# An antibody Fv against a Georgenia yuyongxinii N-acetyltransferase

The target was an N-acetyltransferase from Georgenia yuyongxinii.

Target sequence: MDMVVRQAEEQFEAWVESRYAGRTQFIDDGGRRIFFHTEVAPEFGGQGVAQRLVGGALAQTWAAGLRVVPVCPFVRGYLTRHPELDGTVEAVTRETWHLVRDLLPPEERAAGMPVVEPT

Starting Fv: VH: DVQLQESGPGLVKPSQSLSLTCSVTGYSTTNRYIVNWIRQFPGNKLEWMGYIISDGSTKYNPSLKNRVSITRDTSKNQFFLKLNSVTAEDTARYYCTRLEFDSEYWGQGTLVTVSA VL: DIVMTQSQKFMSTSVGDRVSITCKASQNINKMLAWYQQKPGQSPKLLIYSAYKRATGVPDRFTGSGSGTDFTLTINNMKSEDLADYFCQQENELPYTFGAGTKLELK

Here is the predicted structure of the unmutated complex.
């Protein structure tokens, strides 16, 4: 089945045979793209849609000369699994979190800023 | 490092507008920021008034929404606070702050007294 | 608005002590809590953000802990320069709100 990753105004969308399959949402600020939420339509779950969607979104973002800020857990996980990717990634910082926290669903907001626990 | 300095009139009459300037100097490694205005009342209570971010958008404390505005002049690296219809309850030390990445900078604050 | 409560306005301490300052939020704020230090005649200085992360240049004797509604700032091996007012602030949602402060003073 062919899947297409399309950029919309503030998200990339996955489409499978003209059916919406999922999205990864972002905001752009100062030459960076802050990815904050990824979701897959329920009927497409378990089919690798999120992986292909995020992979396509990151490739298009770097091709546009933007840096990636991975607030979204799926995007962070994708980057961890693909260390061979050499596009520019910026850390999620306190400034980043203040920009996106009000855009998150309550449960994702409650998961909190992705920080390293102190040792 | 970045430095912030608040300036403006120290005395404002009731019912008038309070206008303050935050001047930003020093070296910054980014054009992305959040600039807050925060005031500290007699007795040390702190209140967040609002912020402006690098794209020019603003958010305000709802308790002040109809009276407060935050603006900027990017060519002068300055940020402005305007508070309308002041009363004696607006007497406070006013601070600007700047968040860049994880770094937070504060000005020294400027005292504004609202008195007849 | 989220109310931040620092139940002790004053705490007496001695140099070398371990001091714990508490802050309680009126609702869950996750780990979105900052601690500020303010000395007389100075502006507040950020010590801790995200409940536990030390700001640049803050000595490691300052530690933060907690999640949800109950938070603690701990000063290990208290020094004379640590005598100050300490404020917590939630940054989980707008409007940002502060505790009323806790003043450390010598016994």
């Amino acid at each position: 089945m062919d899947m297409v990753v399309r950029q919309a105004e503030e998200q990339f969308e996955a489409w499978v045979e003209s059916r919406y399959a999922g999205r990864t949402q972002f905001i752009d600020d100062g030459g960076r793209r802050i990815f904050f939420h990824t979701e897959v339509a329920p009927e497409f779950g378990g089919q690798g849609v999120a992986q292909r969607l995020v992979g396509g979104a990151l490739a298009q973002t770097w091709a546009a000369g933007l840096r990636v800020v991975p607030v979204c857990p799926f995007v962070r996980g994708y980057l961890t699994r693909h260390p061979e990717l050499d596009g520019t990634v910026e850390a999620v910082t306190r400034e980043t979190w203040h920009l996106v926290r009000d855009l998150l669903p309550p449960e994702e907001r409650a998961a909190g800023m992705p920080v390293v626990e102190p040792t | 490092d970045v430095q912030l300095q608040e300036s403006g009139p120290g005395l404002v009459k009731p019912s008038q507008s309070l206008s303050l300037t935050c001047s930003v100097t020093g070296y910054s490694t980014t054009n992305r920021y959040i600039v807050n205005w925060i005031r500290q009342f007699p007795g040390n209570k702190l209140e967040w008034m609002g912020y402006i971010i690098s794209d020019g958008s603003t958010k305000y404390n709802p308790s002040l929404k109809n009276r407060v505005s935050i603006t900027r002049d990017t060519s002068k690296n300055q940020f402005f606070l305007k508070l309308n219809s002041v009363t004696a309850e607006d007497t406070a030390r006013y601070y600007c702050t700047r968040l860049e990445f994880d770094s937070e900078y504060w000005g020294q604050g400027t005292l504004v007294t609202v008195s007849a | 608005d989220i109310v931040m409560t620092q139940s002790q306005k004053f705490m007496s301490t001695s140099v070398g002590d371990r001091v714990s300052i508490t802050c309680k939020a009126s609702q869950n704020i996750n780990k979105m809590l900052a601690w500020y230090q303010q000395k007389p005649g100075q502006s507040p200085k950020l010590l801790i953000y995200s409940a536990y992360k030390r700001a640049t240049g803050v000595p490691d004797r300052f530690t933060g802990s907690g999640s949800g509604t109950d938070f603690t700032l701990t000063i290990n091996n208290m020094k004379s320069e640590d005598l100050a007012d300490y404020f917590c602030q939630q940054e989980n949602e707008l409007p940002y709100t502060f505790g009323a402060g806790t003043k450390l003073e010598l016994k």

All structures and outcomes described here were computed predictions, and none was tested by experiment.

## The light chain around target Arg94, Arg101 and Met113

The first variant carried L:Tyr49Phe (H: and L: mark the binder's heavy and light chains, target residues have no prefix, and each chain is numbered sequentially). This framework tyrosine rested against target Arg94. The substitution was classified as roughly neutral for predicted affinity, and the starting design remained the current lead. Phenylalanine lay against Arg94 as well, although H:Leu99 lost its contact with target His98. The tyrosine hydroxyl appeared to contribute little.

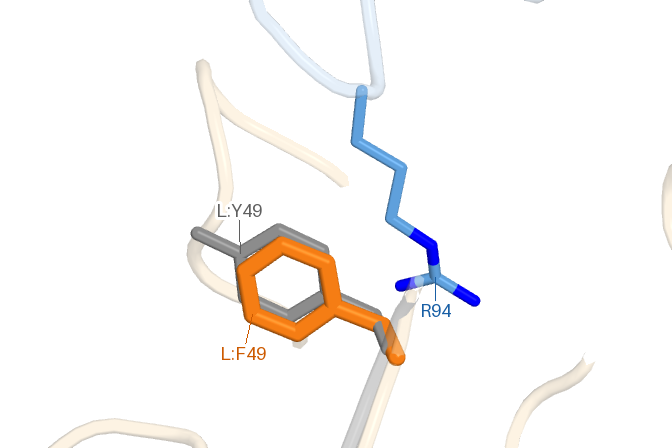
L:Tyr49Phe beside target Arg94, with the old side chain in gray, the new one in orange and the target in blue. Each close-up shows one of several predicted models, with close polar atoms joined by dashes; the text counts only contacts that most of the models share.

L:Leu94Lys replaced a CDR-L3 leucine that only grazed target Arg101 and Asp102. Against the target, it made for a worse predicted binder. The lysine formed a salt bridge with Asp102 but also brought its positive charge close to Arg101. Elsewhere, L:Asn30 gained a hydrogen bond to the Ala110 backbone, while the backbone of L:Asn92 lost its bond to Arg109 and H:Leu99 came away from His98. Repulsion and those losses probably outweighed the new bridge, a common risk where opposite charges sit side by side on a target.

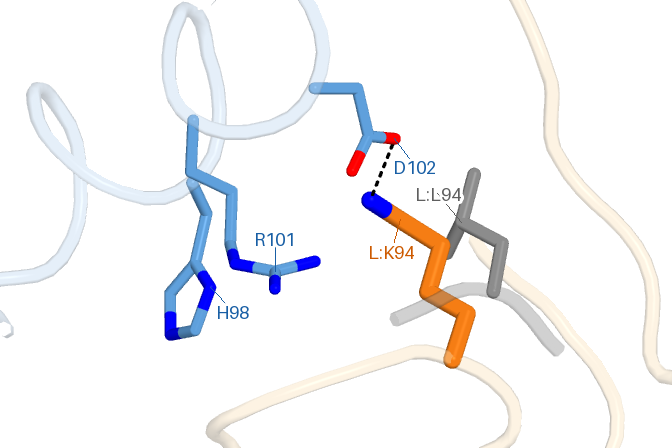
L:Leu94Lys with target His98, Arg101 and Asp102.

L:Glu91Leu changed a CDR-L3 glutamate that formed a salt bridge with target Arg94 and both touched and hydrogen-bonded to His98. Due to this substitution, the modelled interaction was severely undermined. The variant could not be placed reliably on the target, so its contacts were unknown. Leucine offers neither a charge nor a side-chain hydrogen bond, which suggested that the glutamate's polar links anchored the complex.

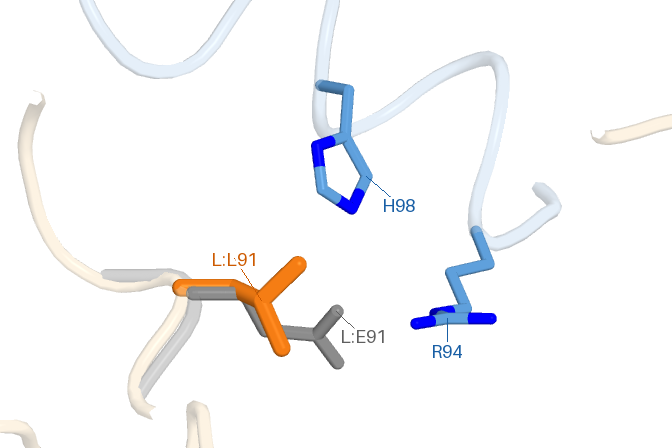
L:Glu91Leu laid onto the earlier design's pose, with target Arg94 and His98.

L:Ser50Glu lengthened a CDR-L2 side chain that had only marginal contact with target Met113 and Val115. Carrying it, the Fv was predicted to bind more strongly than the current lead, and the substitution was carried forward. The glutamate lay against Met113 and hydrogen-bonded to its backbone. Its extra length probably let it reach a stretch of target loop that serine was too short to engage.

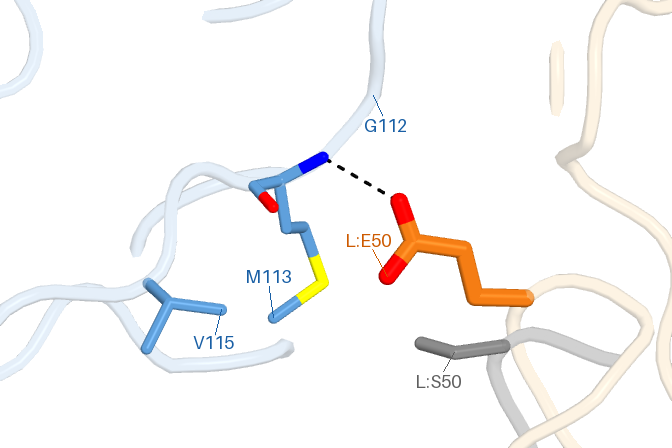
L:Ser50Glu with target Gly112, Met113 and Val115.

## CDR-H1 and CDR-H2 near target Asp29 and Glu95

H:Ser54Phe altered a CDR-H2 serine that, in the current lead, just brushed target Asp29. The substitution was expected to lower affinity for the target sharply. No dependable model of the complex emerged, so contacts could not explain the loss. One possibility was that a large, nonpolar ring could not be accommodated beside the charged aspartate.

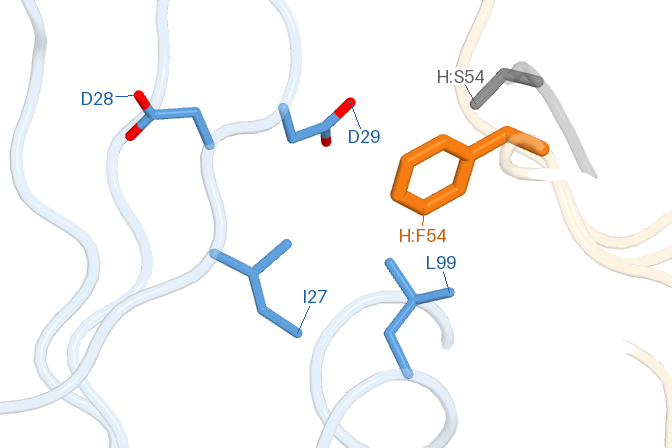
H:Ser54Phe with target Ile27, Asp28, Asp29 and Leu99.

H:Arg32Tyr replaced a CDR-H1 arginine in mixed surroundings. It touched target Asp29, Gly30 and Arg32, hydrogen-bonded to the Gly30 backbone and formed a salt bridge with Glu90, but it also lay near the positive charges of target Arg32 and Arg67. The prediction classed this variant as affinity-reducing. Tyrosine stayed against target Asp29 and Arg32 and made a hydrogen bond to Arg67. Relief from charge repulsion apparently did not repay the loss of the links to Glu90 and Gly30.

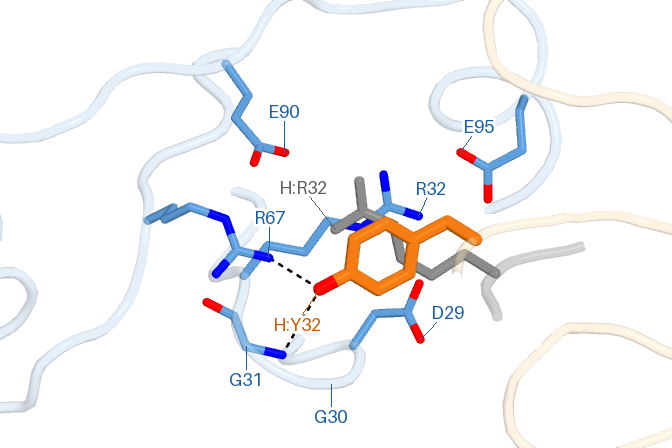
H:Arg32Tyr among target Asp29, Gly30, Arg32, Arg67 and Glu90.

H:Ile34Thr changed another CDR-H1 residue, which leaned on Glu95 and His98 in a target helix. In the model, it made for a far worse binder, with no trustworthy placement on the target. Threonine is smaller and more polar than isoleucine, and it may have given up the packing while being too short to make a polar contact in exchange.

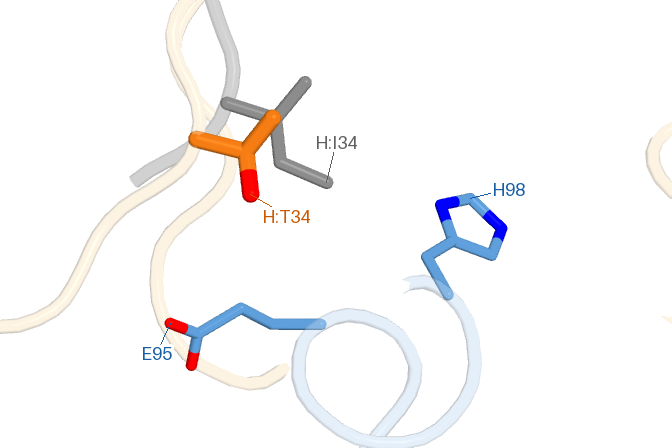
H:Ile34Thr with target Glu95 and His98.

## Light-chain tyrosines facing the target helix

L:Tyr96Ser removed a CDR-L3 ring that lay against target His98 and Arg101, with hydrogen bonds to both. Due to this substitution, the predicted interaction was undermined. Serine made no consistent contact with the target. New contacts appeared elsewhere: H:Ile34 touched target Leu99, H:Lys59 formed a salt bridge with target Asp102, and L:Tyr36 hydrogen-bonded to Arg94. However, H:Arg32 and L:Glu50 lost their bonds to the target backbone, and L:Glu91 no longer packed against His98. A hydroxyl seemed to be of little use here without the ring that carried it to the helix.

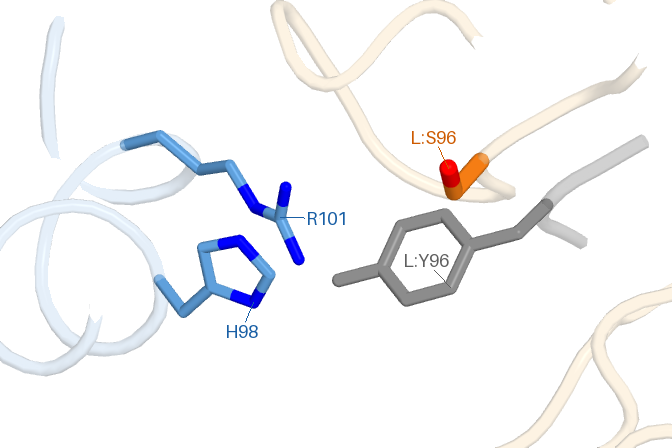
L:Tyr96Ser with target His98 and Arg101.

L:Tyr49Ala returned to the framework tyrosine that rested on target Arg94. With alanine there, the Fv was predicted to be a weaker binder than the current lead. Alanine still touched Arg94, so the pattern of contacts did not account for the difference. Since phenylalanine had been tolerated, the likely explanation was that an aromatic ring covered more of the arginine than a methyl group could.

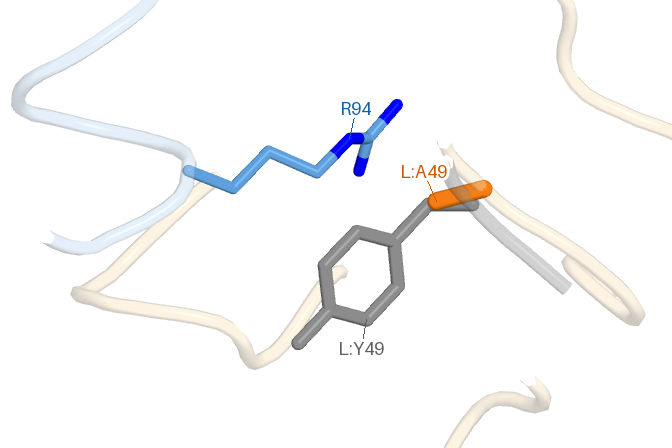
L:Tyr49Ala beside target Arg94.

## CDR-H3 along target Thr93 to Glu95

H:Asp102Lys reversed the charge of a residue that sat against target Thr93 and hydrogen-bonded to the backbone of Arg94. This was expected to lower affinity greatly, and the variant had no reliable bound arrangement. An aspartate side chain can accept a hydrogen bond from a backbone amide, whereas that of lysine cannot. A positive charge close to Arg94 may have added to the penalty.

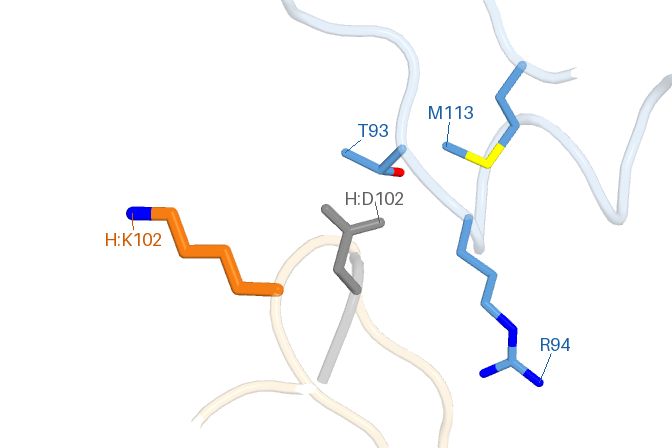
H:Asp102Lys with target Thr93, Arg94 and Met113.

H:Phe101Tyr added a hydroxyl to the neighboring residue, which contacted target Thr93 and shared a backbone-to-backbone hydrogen bond with Glu95. The computed classification was approximately affinity-neutral, and the current lead was retained. Tyrosine kept both contacts, while H:Arg32 lost its bond to the Gly30 backbone. The added hydroxyl apparently found no useful partner.

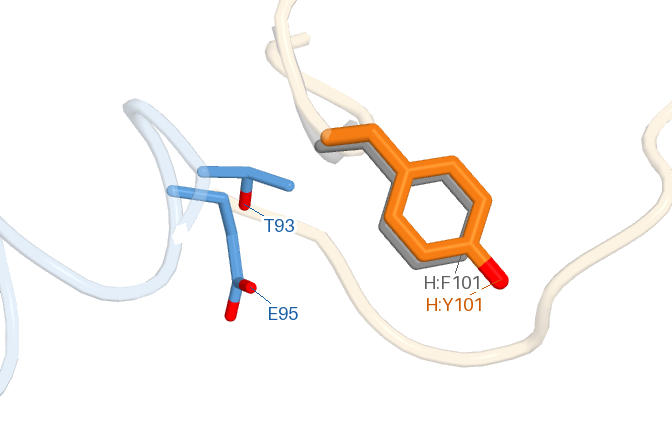
H:Phe101Tyr with target Thr93 and Glu95.

H:Phe101Gly removed the side chain of that same phenylalanine, the one touching Thr93 and bonded through its backbone to Glu95. Against the target, it made for a better predicted binder, and it joined L:Ser50Glu in the current lead. Glycine preserved the bond to Glu95, although the Thr93 contact disappeared, as did the bond from H:Arg32 to Gly30. These contacts did not explain the gain. Freed of a bulky ring, the loop may have settled more comfortably against the target, perhaps using backbone angles that glycine adopts easily.

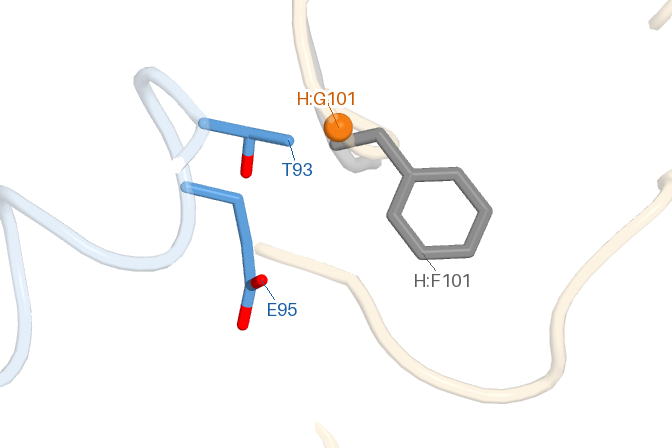
H:Phe101Gly with target Thr93 and Glu95.

H:Asp102Pro then replaced the aspartate beside the new glycine, where it still touched target Thr93 and bonded to the Arg94 backbone. The modelled interaction was badly undermined as a result. Proline scarcely reached Thr93 and made no bond to Arg94, though H:Ile34 gained a contact with target Leu99. Proline may also have distorted the loop, but the feature it shared with lysine was a side chain unable to accept a hydrogen bond, which was the likelier common cause.

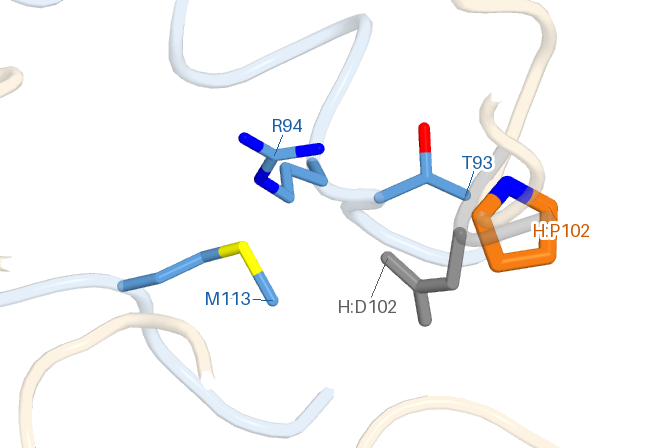
H:Asp102Pro with target Thr93, Arg94 and Met113.

## Both chains around target His98

H:Ile34Glu put an acid in place of the CDR-H1 isoleucine that leaned on target Glu95 and His98. Carrying it, the Fv was predicted to be a stronger binder than the current lead, which it replaced. The glutamate stayed against His98 and added a hydrogen bond to it. The Glu95 contact was lost, along with the packing of L:Glu91 on His98 and a bond from the L:Asn92 backbone to Arg101. Set beside the threonine variant, this suggested that polarity helped here when the side chain could reach the histidine.

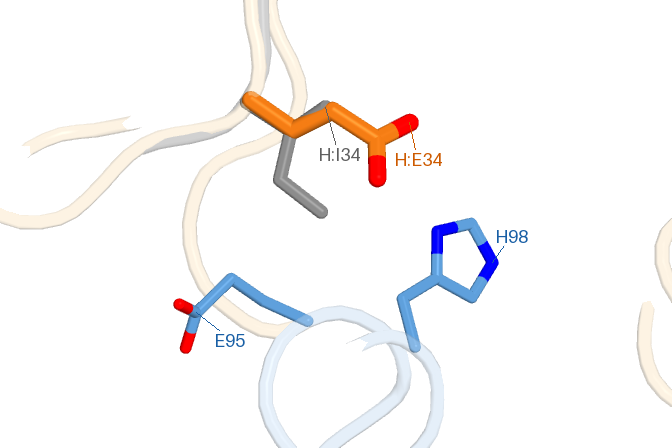
H:Ile34Glu with target Glu95 and His98.

L:Tyr96Leu put an aliphatic side chain in place of the tyrosine that hydrogen-bonded to target His98 and Arg101 and lay against the latter. It was expected to lower affinity for the target and was not kept. Leucine made only glancing contact with Arg101. H:Glu34 gained a salt bridge with Arg101 but came near the like charge of target Asp102, to which H:Tyr51 now hydrogen-bonded. Meanwhile L:Asn30, L:Lys31 and L:Glu50 lost their respective contacts with Ala110, Ala111 and Gly112. Together with the serine result, this implied that neither nonpolar bulk nor a short polar side chain could replace tyrosine.

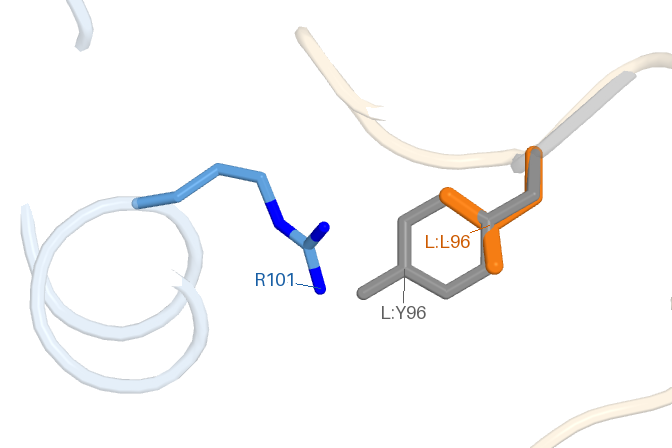
L:Tyr96Leu beside target Arg101, with the earlier binder laid onto the new pose.

## The interface as a whole

The best design overall was L:Ser50Glu + H:Phe101Gly + H:Ile34Glu. It was predicted to be a far better binder than the starting Fv, and its interface was modelled with confidence.

Final Fv: VH: DVQLQESGPGLVKPSQSLSLTCSVTGYSTTNRYEVNWIRQFPGNKLEWMGYIISDGSTKYNPSLKNRVSITRDTSKNQFFLKLNSVTAEDTARYYCTRLEGDSEYWGQGTLVTVSA VL: DIVMTQSQKFMSTSVGDRVSITCKASQNINKMLAWYQQKPGQSPKLLIYEAYKRATGVPDRFTGSGSGTDFTLTINNMKSEDLADYFCQQENELPYTFGAGTKLELK

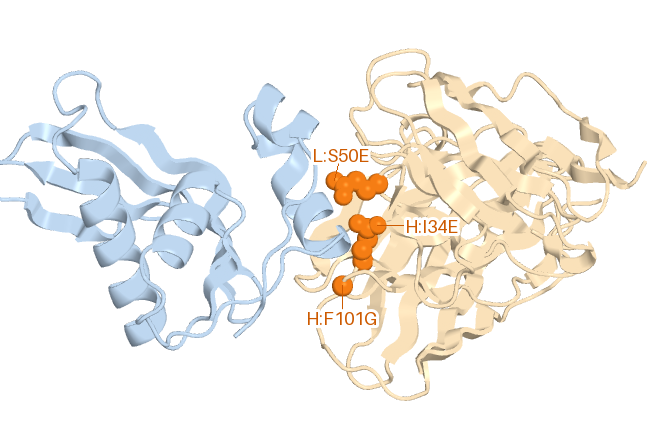
The final complex, with the target in pale blue, the binder in pale orange and the side chains that differ from the start as orange spheres.

The predictions favored a binder centered on target Thr93 to Arg101, with acidic side chains placed to accept hydrogen bonds. L:Glu91 engaged Arg94 and His98, H:Asp102 held the Arg94 backbone, and H:Glu34 also bonded to His98, while L:Glu50 extended the interface to the Met113 backbone. Around these, the models preferred tyrosine at L:96, an aromatic ring at L:49, and arginine at H:32 opposite Glu90. At H:101, where the hydrogen bond came from the backbone, glycine was favored over either ring tried.

The largest predicted losses came from replacing the acids at L:91 and H:102, putting a short polar residue at H:34, or placing a bulky ring at H:54. The predictions also argued against trading either light-chain tyrosine for a nonaromatic residue, and against lysine at L:94, where a salt bridge to target Asp102 came with a like charge beside Arg101.